# Reading an antibody interface on ribonuclease VapC

An arginine on a surface loop is the landmark of this site on VapC, a bacterial ribonuclease. It offers a binder a positive charge, a long side chain to lean against and a backbone open to hydrogen bonds. Nearby helices add leucines, alanines and glutamates.

The target sequence: MNAILVDAGPLVALLHRDDQHHRECVDALAGLHDSLVTVWPVVTEAMYLLNFSWRAQDALWELVLEETVRLLPLETEDYPRMQELMRKYRTLPMDLADAALVCVAERERIKRIFTLDRRDFSIYRPSKLGRFAIIP

The starting antibody Fv: VH: EVQLVQSGAEVKKPGESLKISCKGSGYNFANSWVGWVRQMPGKGLEWMGMIKPSDSETYYSEKFKVQVTISADKSISTAYLQWSSLKASDTAMYYCARLLVVLPGGKFYWGQGTLVTVSS VL: DIVMTQTPLSLSVTPGQPASISCRSSQSIELDGSLAYFHWYLQKPGQSPQLLIYEIDIRASGVPDRFSGSGSGTDFTLKISRVEAEDVGVYYCMQGLETPYTFGQGTKVEIK

Co-folded model of the target and the binder:
Amino acid sequence: MNAILVDAGPLVALLHRDDQHHRECVDALAGLHDSLVTVWPVVTEAMYLLNFSWRAQDALWELVLEETVRLLPLETEDYPRMQELMRKYRTLPMDLADAALVCVAERERIKRIFTLDRRDFSIYRPSKLGRFAIIP
Amino acid sequence: EVQLVQSGAEVKKPGESLKISCKGSGYNFANSWVGWVRQMPGKGLEWMGMIKPSDSETYYSEKFKVQVTISADKSISTAYLQWSSLKASDTAMYYCARLLVVLPGGKFYWGQGTLVTVSS
Amino acid sequence: DIVMTQTPLSLSVTPGQPASISCRSSQSIELDGSLAYFHWYLQKPGQSPQLLIYEIDIRASGVPDRFSGSGSGTDFTLKISRVEAEDVGVYYCMQGLETPYTFGQGTKVEIK
Repeated sequence: MNAILVDAGPLVALLHRDDQHHRECVDALAGLHDSLVTVWPVVTEAMYLLNFSWRAQDALWELVLEETVRLLPLETEDYPRMQELMRKYRTLPMDLADAALVCVAERERIKRIFTLDRRDFSIYRPSKLGRFAIIP
Repeated sequence: EVQLVQSGAEVKKPGESLKISCKGSGYNFANSWVGWVRQMPGKGLEWMGMIKPSDSETYYSEKFKVQVTISADKSISTAYLQWSSLKASDTAMYYCARLLVVLPGGKFYWGQGTLVTVSS
Repeated sequence: DIVMTQTPLSLSVTPGQPASISCRSSQSIELDGSLAYFHWYLQKPGQSPQLLIYEIDIRASGVPDRFSGSGSGTDFTLKISRVEAEDVGVYYCMQGLETPYTFGQGTKVEIK
């Protein structure tokens, strides 16, 4: 699949000009050729982190509604795998958003991820995909 | 790399129709807004409107809403600007521009321009 | 419509000297505390416009650090610390807060 997963860090950085990674994420986004995709747990985390401004949260909604960022569904069939991933990476620990991202990466065969958490995503090994290709 | 390639220069007479094009490559064309900007000879930049090719959602500046039609064909990654009846006052350079993200608005990557000359 | 007013409209600068361009908007364009909807473009002779500085003070990729932006509310400034020959062109401010997006009149920068 020619898509790129996106984590909450870049979503927050894109919508907050004072974020230390704002420029880096804007530059990375401008150079991307493929669709950004994510999952509801990531959006929930980003909405929480943007709670300093209702307008920032509204801007995140616009990214989703305009399909700059598309939501991939999480189905009941995904839940056992997500639990399994959180158990496997319990010492990190892996949070729900990361578990959901790794789960859909495996399901959709997506290797590329837009994240500011290079450390954690360098550790994860999605089944049958090998290592994530981390952006930036 | 991201490229916006516009159709070539046009020389037309008043009353003729015209459709100029803007082909995008190197990015997700269907999900990126494409805007049109006019620059009359020796003058500044005027935003005319924009379209999102995926669903054809379109915004026009009121000044241009009746004068032009903005459209897109996402299957060939192309946006269009069209006049049904050109006027001499339509003589200008016309730029297409990709909006990098919908928010904040106004961050554009520009095509090379299409010169339209309308004279008797 | 938000009116963007630039001053000066023309500027002739000795190479190596600083230049400053002001832009005033008819209403505040920093309505969202997380984002800024004000940008600067440069149109070099014979070229299409190119993004120079976005969100008031953030340089676009490849833009030299002699360019800087500042301002808030309705008053914004672009500065070039040492003007070079390649900086010749017309500089436009622009608001992206609401449609229709609007540009300033442009400031033509020339070398003496």

Every structure here, and every verdict on whether binding rises, falls or holds, is computed rather than measured. Antibody residues are marked HC (heavy chain) or LC (light chain) and numbered sequentially along each chain. Unmarked residues belong to the target.

At the start, light-chain loops surround Arg17, while HC Trp33 and HC Lys52 hold Glu66. Each mutant is built on, and compared with, the best design so far, called the reference.

## 1. LC L35I/I58K

Q: Does LC L35I/I58K improve binding, or is it a liability?

A: Neither; it's predicted to be about neutral, so the reference stays. In CDR-L1, LC Ile35 rests against Leu15 as the leucine does. In CDR-L2, LC Lys58 leaves Arg23 for His22 and Arg17, hydrogen-bonding to the latter's backbone. Bringing two positive charges together may cancel that gain.

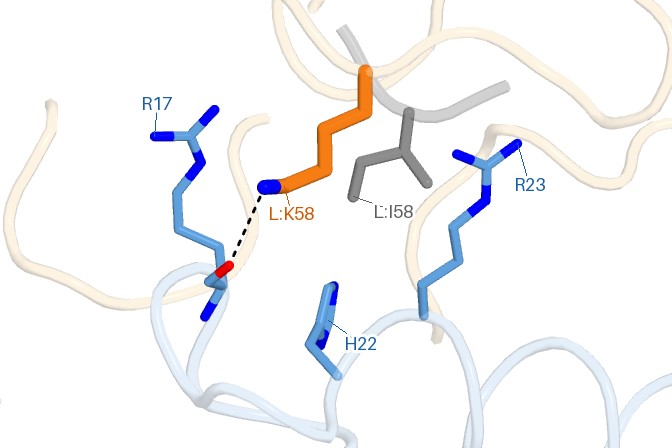
LC I58K, with the old side chain gray, the new one orange, and target Arg17, His22 and Arg23 blue. These views use one predicted model apiece and draw its polar contacts as dashes; a bond that most other predictions lack is treated as absent in the text.

## 2. HC L103I / LC Y54L

Q: What do you predict for complex formation with HC L103I / LC Y54L?

A: It is predicted to be disfavoured. In the reference, HC Leu103 in CDR-H3 has no steady partner, and framework residue LC Tyr54 grazes His22, Arg23 and Val26. The mutant cannot be placed reliably on the target, so contacts offer no explanation.

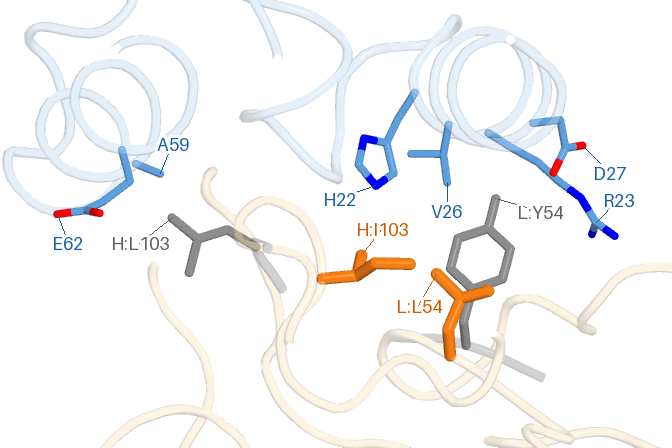
HC L103I / LC Y54L, with target residues including His22, Arg23, Val26 and Glu62.

## 3. HC N28G/E57D

Q: How does HC N28G/E57D change binding?

A: It leaves predicted binding about as is. HC Gly28 in CDR-H1 trades faint contacts with His33 and Ser35 for a backbone hydrogen bond to Leu32. The shorter HC Asp57 in CDR-H2 withdraws a negative charge from Glu66. Both look helpful, yet the reference stands.

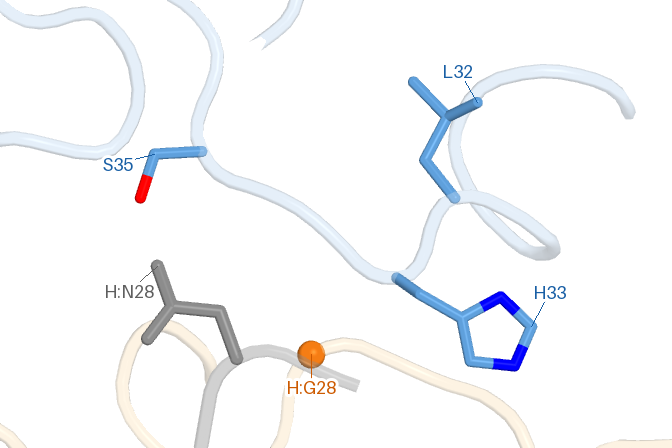
HC N28G beside target Leu32, His33 and Ser35.

## 4. HC W33Y / LC A36V

Q: Is HC W33Y / LC A36V an improvement or a liability?

A: It improves predicted binding and becomes the reference. HC Tyr33 gives up the tryptophan's hydrogen bond and packing with Glu66, but the repulsion between HC Glu57 and Glu66 also disappears. LC Val36 stays against Arg17, now joined by LC Glu55. A snugger fit around that arginine may contribute, though neither edit is tested alone.

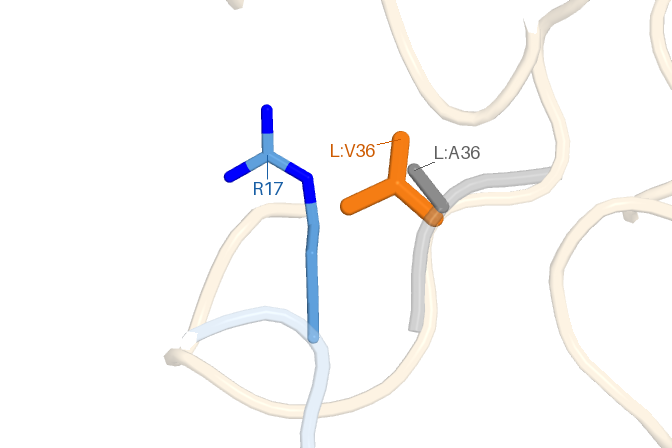
LC A36V beside target Arg17.

## 5. HC K52R / LC L31I

Q: How should complex formation respond to HC K52R / LC L31I?

A: It is predicted to be favoured, and both edits carry forward. HC Arg52 in CDR-H2 loses the lysine's salt bridge to Glu66 and only skims Glu62 and Leu65. LC Ile31 meets Arg55, where the leucine has no steady contact.

The pose shifts: HC Arg98 takes over the Glu66 bridge, HC Asn28 hydrogen-bonds to Glu67, and HC Asn31 settles on Leu65. The benefit may come from this wider rearrangement.

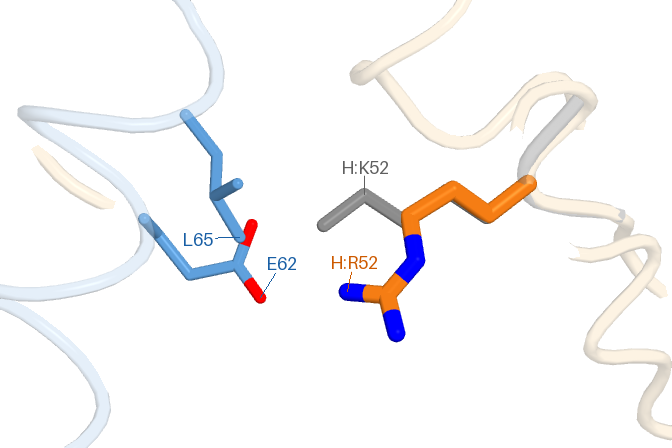
HC K52R near target Glu62 and Leu65, with the old binder laid onto the new pose.

## 6. HC S32R / LC S34G

Q: Briefly, what does HC S32R / LC S34G do to binding?

A: It erodes predicted binding. HC Arg32 adds a salt bridge to Glu66, but LC Gly34 replaces the serine's packing against Ala56 with glancing contacts. CDR-H3 also loses its hold on Leu63 and Val26. The lost packing plausibly outweighs the new charge pair.

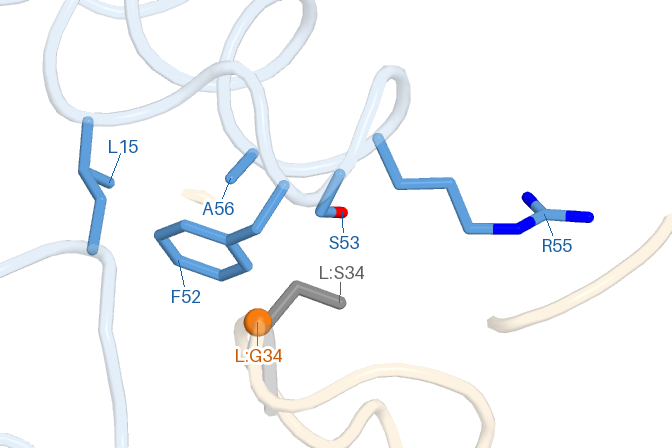
LC S34G among target Leu15, Phe52, Ser53, Arg55 and Ala56.

## 7. LC S34R/I56L

Q: Does LC S34R/I56L help binding or hurt it?

A: It's predicted to be a large liability. In the reference, LC Ser34 sits against Ala56 and LC Ile56 brushes Arg17. No trustworthy pose emerges for the mutant. A bulky, positive side chain may fit poorly so near Arg17 and Arg55, but that is conjecture.

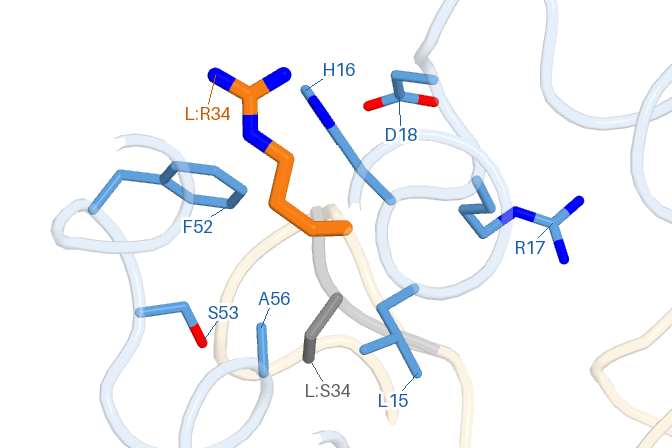
LC S34R, with target residues including Leu15, Arg17, Phe52 and Ala56.

## 8. HC K107F / LC S34A

Q: What is your forecast for complex formation with HC K107F / LC S34A?

A: It is predicted to be disfavoured. HC position 107 has no steady contact either way. LC Ala34, lacking the serine's hydroxyl, exchanges Ala56 packing for a backbone hydrogen bond to Arg17. The pose shifts and undoes the three heavy-chain gains of mutant 5, which may explain the decline.

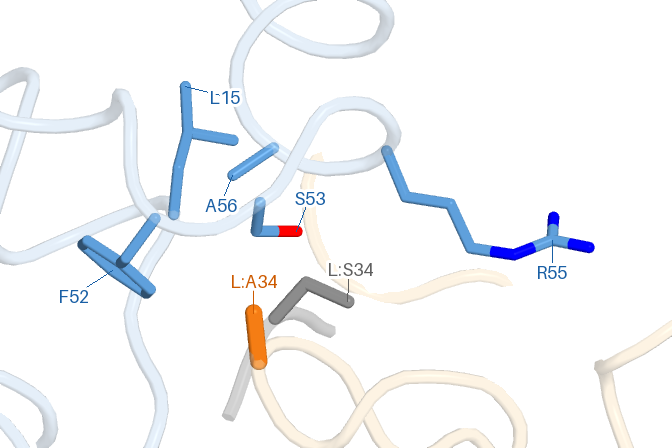
LC S34A among target Leu15, Phe52, Ser53, Arg55 and Ala56.

## 9. HC V34T/D55N

Q: In short, how does HC V34T/D55N affect binding?

A: It boosts predicted binding and becomes the reference. Neither position, in CDR-H1 and CDR-H2 respectively, steadily touches the target before or after, so the effect is presumably indirect. HC Arg52 gains a salt bridge to Glu62, and HC Leu100 closes against Glu66. HC Arg98 switches from Glu66's charge to its backbone, while HC Pro104 releases Val26. Removing a negative charge may suit this acidic stretch of the target.

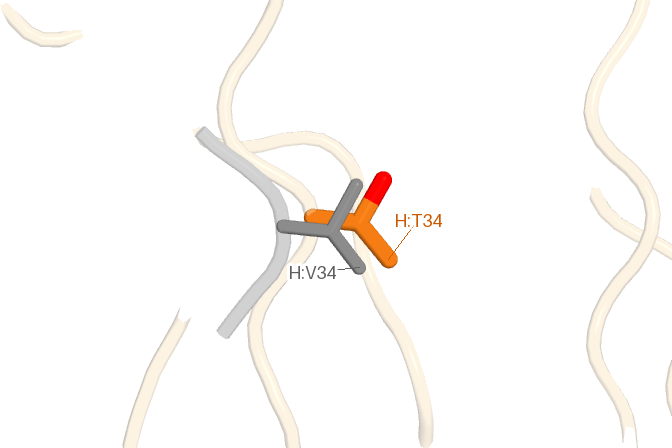
HC V34T, with no target residue close enough to draw.

## 10. HC Y33A / LC L35T

Q: Does HC Y33A / LC L35T improve binding, or is it a liability?

A: It's a major predicted liability. HC Ala33 loses the tyrosine's faint touch on Glu62, and the smaller, polar LC Thr35 no longer nestles against Leu15. The pose shifts, breaking the contacts of HC Asn28 with Glu67 and HC Asn31 with Leu65. Reduced bulk at either position could be responsible.

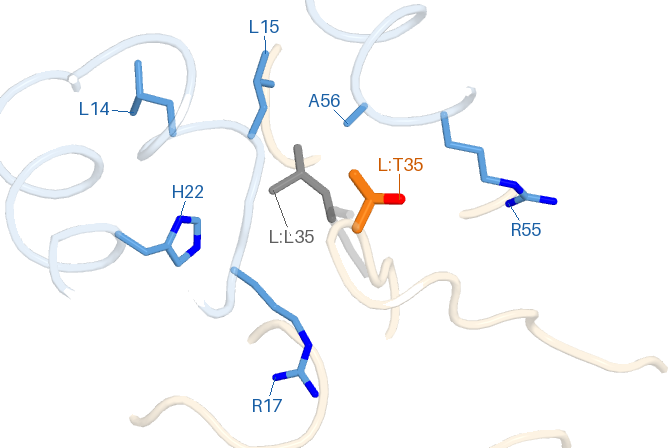
LC L35T, with target residues including Leu15, Arg55 and Ala56.

## 11. HC N31W / LC D57L

Q: What do you expect HC N31W / LC D57L to do to complex formation?

A: It is predicted to be strongly disfavoured. HC Trp31 lies against Leu65 just as the asparagine does, finding no new partner. LC Leu57 cannot make the aspartate's salt bridge with Arg17. That loss is the likelier cause, although hydrogen bonds from CDR-H3 to Glu66 also vanish.

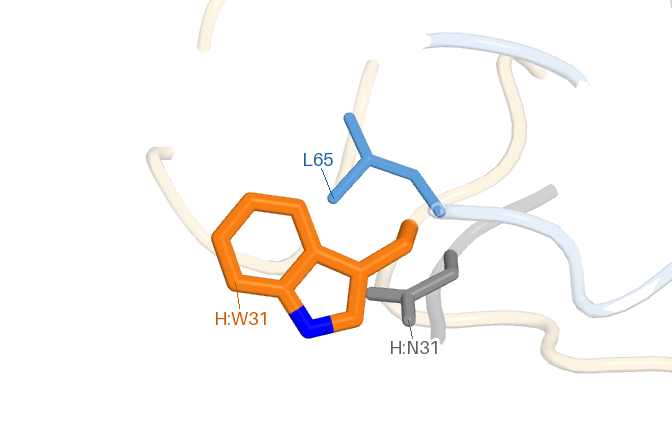
HC N31W beside target Leu65.

## 12. HC R52S / LC L35F

Q: How does HC R52S / LC L35F change binding?

A: It sharply erodes predicted binding. HC Ser52 swaps the Glu62 salt bridge for a hydrogen bond to Glu66. LC Phe35 keeps Leu15 and also reaches Arg55, Ala56 and Ala59. However, the pose shifts, and CDR-H1 loses contacts with Leu65 and Glu67. The ring may crowd the site, or the missing bridge may free the heavy chain to slide.

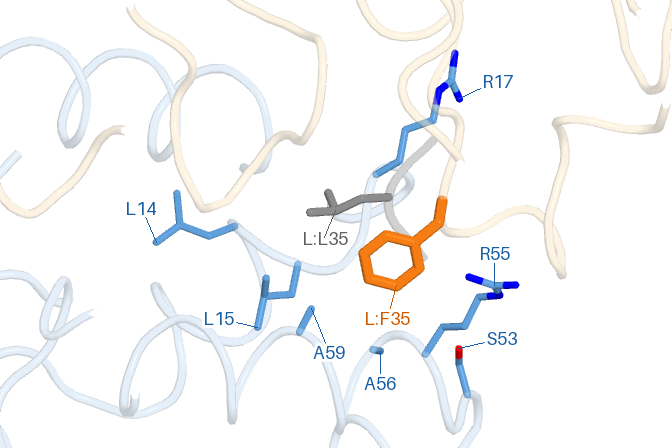
LC L35F, with target residues including Leu15, Arg55, Ala56 and Ala59.

## 13. HC R52K/V102M

Q: Is HC R52K/V102M an asset or a liability?

A: It's predicted to be a severe liability. HC Lys52 preserves the Glu62 salt bridge. In CDR-H3, HC Val102 fits against Ala59, Glu62 and Leu63, whereas methionine finds no lasting contact. This suggests that the helix surface suits a compact, branched side chain, though the lysine may share the blame.

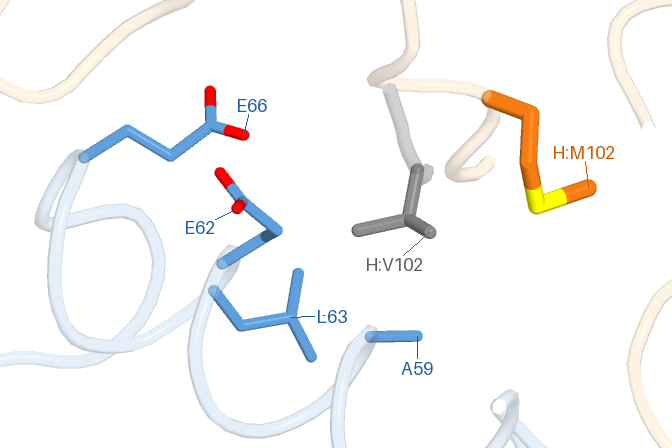
HC V102M near target Ala59, Glu62, Leu63 and Glu66.

## 14. HC Y33N / LC G33Q

Q: How should complex formation fare with HC Y33N / LC G33Q?

A: It is predicted to be heavily disfavoured. HC Asn33 grazes Glu62 much like the tyrosine. LC Gln33 keeps the glycine's backbone bond to Arg17 and adds contacts with His16 and Phe52. HC Val101 loses a hydrogen bond to Glu66, but the contacts hardly explain so large a drop. Perhaps the ring or the glycine supports loop shape.

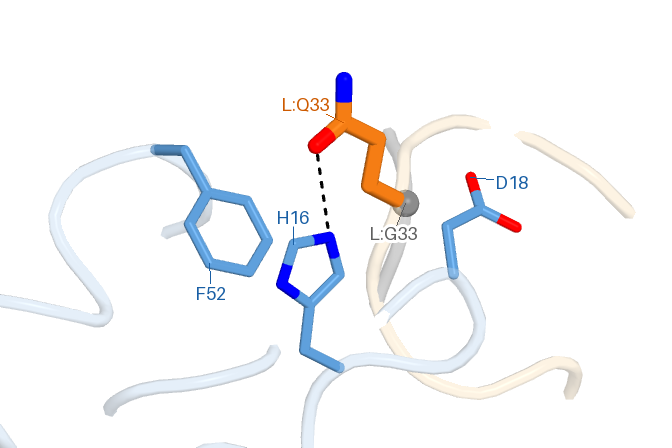
LC G33Q near target His16, Asp18 and Phe52.

## 15. HC L100D / LC Y37F

Q: Briefly, what does HC L100D / LC Y37F do to binding?

A: It greatly weakens predicted binding. HC Asp100 abandons the leucine's packing against Glu66 and puts a negative charge beside Glu62, a likely source of repulsion. Two neighbouring hydrogen bonds to Glu66 break too. LC Phe37 loses the tyrosine's slight contacts with Arg55 and Ala59.

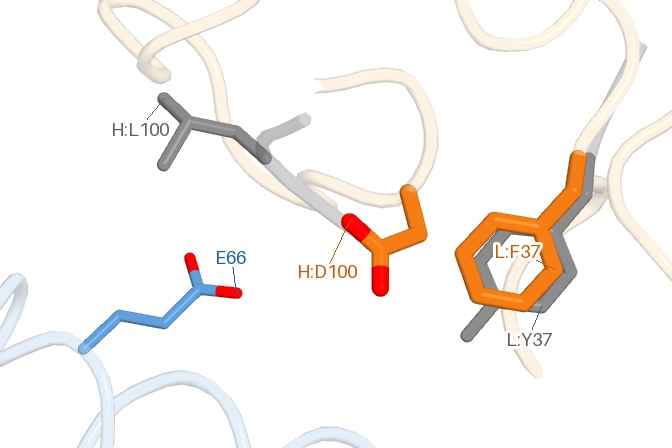
HC L100D / LC Y37F and target Glu66, with the old binder laid onto the new pose.

## 16. HC L103H / LC L97V

Q: Does HC L103H / LC L97V improve binding, or is it a liability?

A: It's a predicted liability. HC Leu103 tucks against Leu14, Leu29 and Leu63, while the more polar histidine merely skirts Glu66 and Thr68. In CDR-L3, LC Val97 loses both packing and a backbone hydrogen bond with Arg55. Either loss could account for the result.

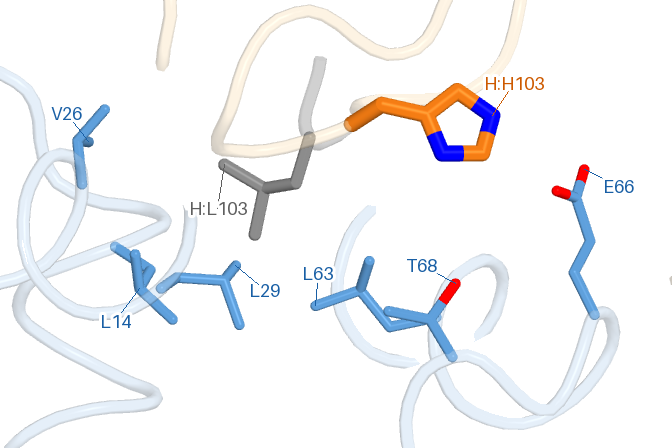
HC L103H, with target residues including Leu14, Leu29, Leu63, Glu66 and Thr68.

## The best design

Mutant 9 is the overall best, with far better predicted binding than the start and a confidently modelled interface. It carries HC W33Y/V34T/K52R/D55N and LC L31I/A36V.

Its sequence: VH: EVQLVQSGAEVKKPGESLKISCKGSGYNFANSYTGWVRQMPGKGLEWMGMIRPSNSETYYSEKFKVQVTISADKSISTAYLQWSSLKASDTAMYYCARLLVVLPGGKFYWGQGTLVTVSS VL: DIVMTQTPLSLSVTPGQPASISCRSSQSIEIDGSLVYFHWYLQKPGQSPQLLIYEIDIRASGVPDRFSGSGSGTDFTLKISRVEAEDVGVYYCMQGLETPYTFGQGTKVEIK

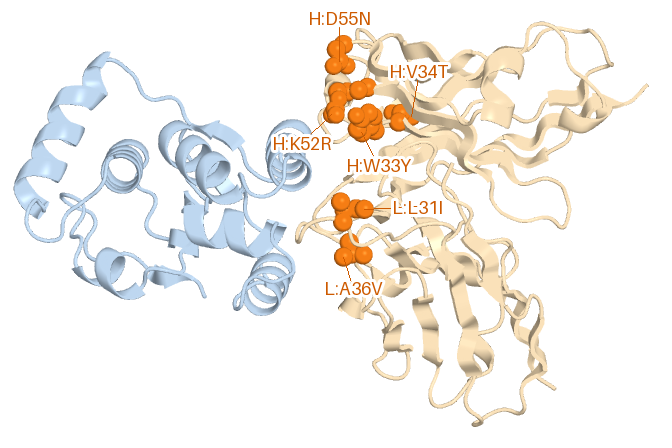
The final complex, with the target pale blue, the binder pale orange and the side chains that differ from the start as orange spheres.

## What VapC wants from a binder

Because the edits come in pairs, preferences at single positions remain inferences.

Around Arg17, the predictions favour a negative partner at LC Asp57, compact packing from LC Val36, and backbone hydrogen bonds from LC Gly33 and LC Glu55. Next door, Leu15 suits a medium aliphatic side chain at LC position 35, either leucine or isoleucine. Serine at LC position 34 fares better than glycine, alanine or arginine, and it joins LC Leu97 against Arg55.

On the helices, the predictions favour branched hydrophobic residues in CDR-H3: HC Leu100 against Glu66, HC Val102 against Ala59 and Leu63, and HC Leu103 among the target's leucines. The acidic run of Glu62, Glu66 and Glu67 takes a salt bridge from HC Arg52 and hydrogen bonds from HC Arg98, HC Val101 and HC Asn28. HC Tyr33 appears worth keeping despite its slight contact.

The predictions argue against placing an acid beside Glu62, removing Arg17's charge partner, making the hydrophobic anchors polar, or adding bulk at LC positions 33 to 35. They also favour judging the whole interface, since a side chain can gain contacts while the design loses ground.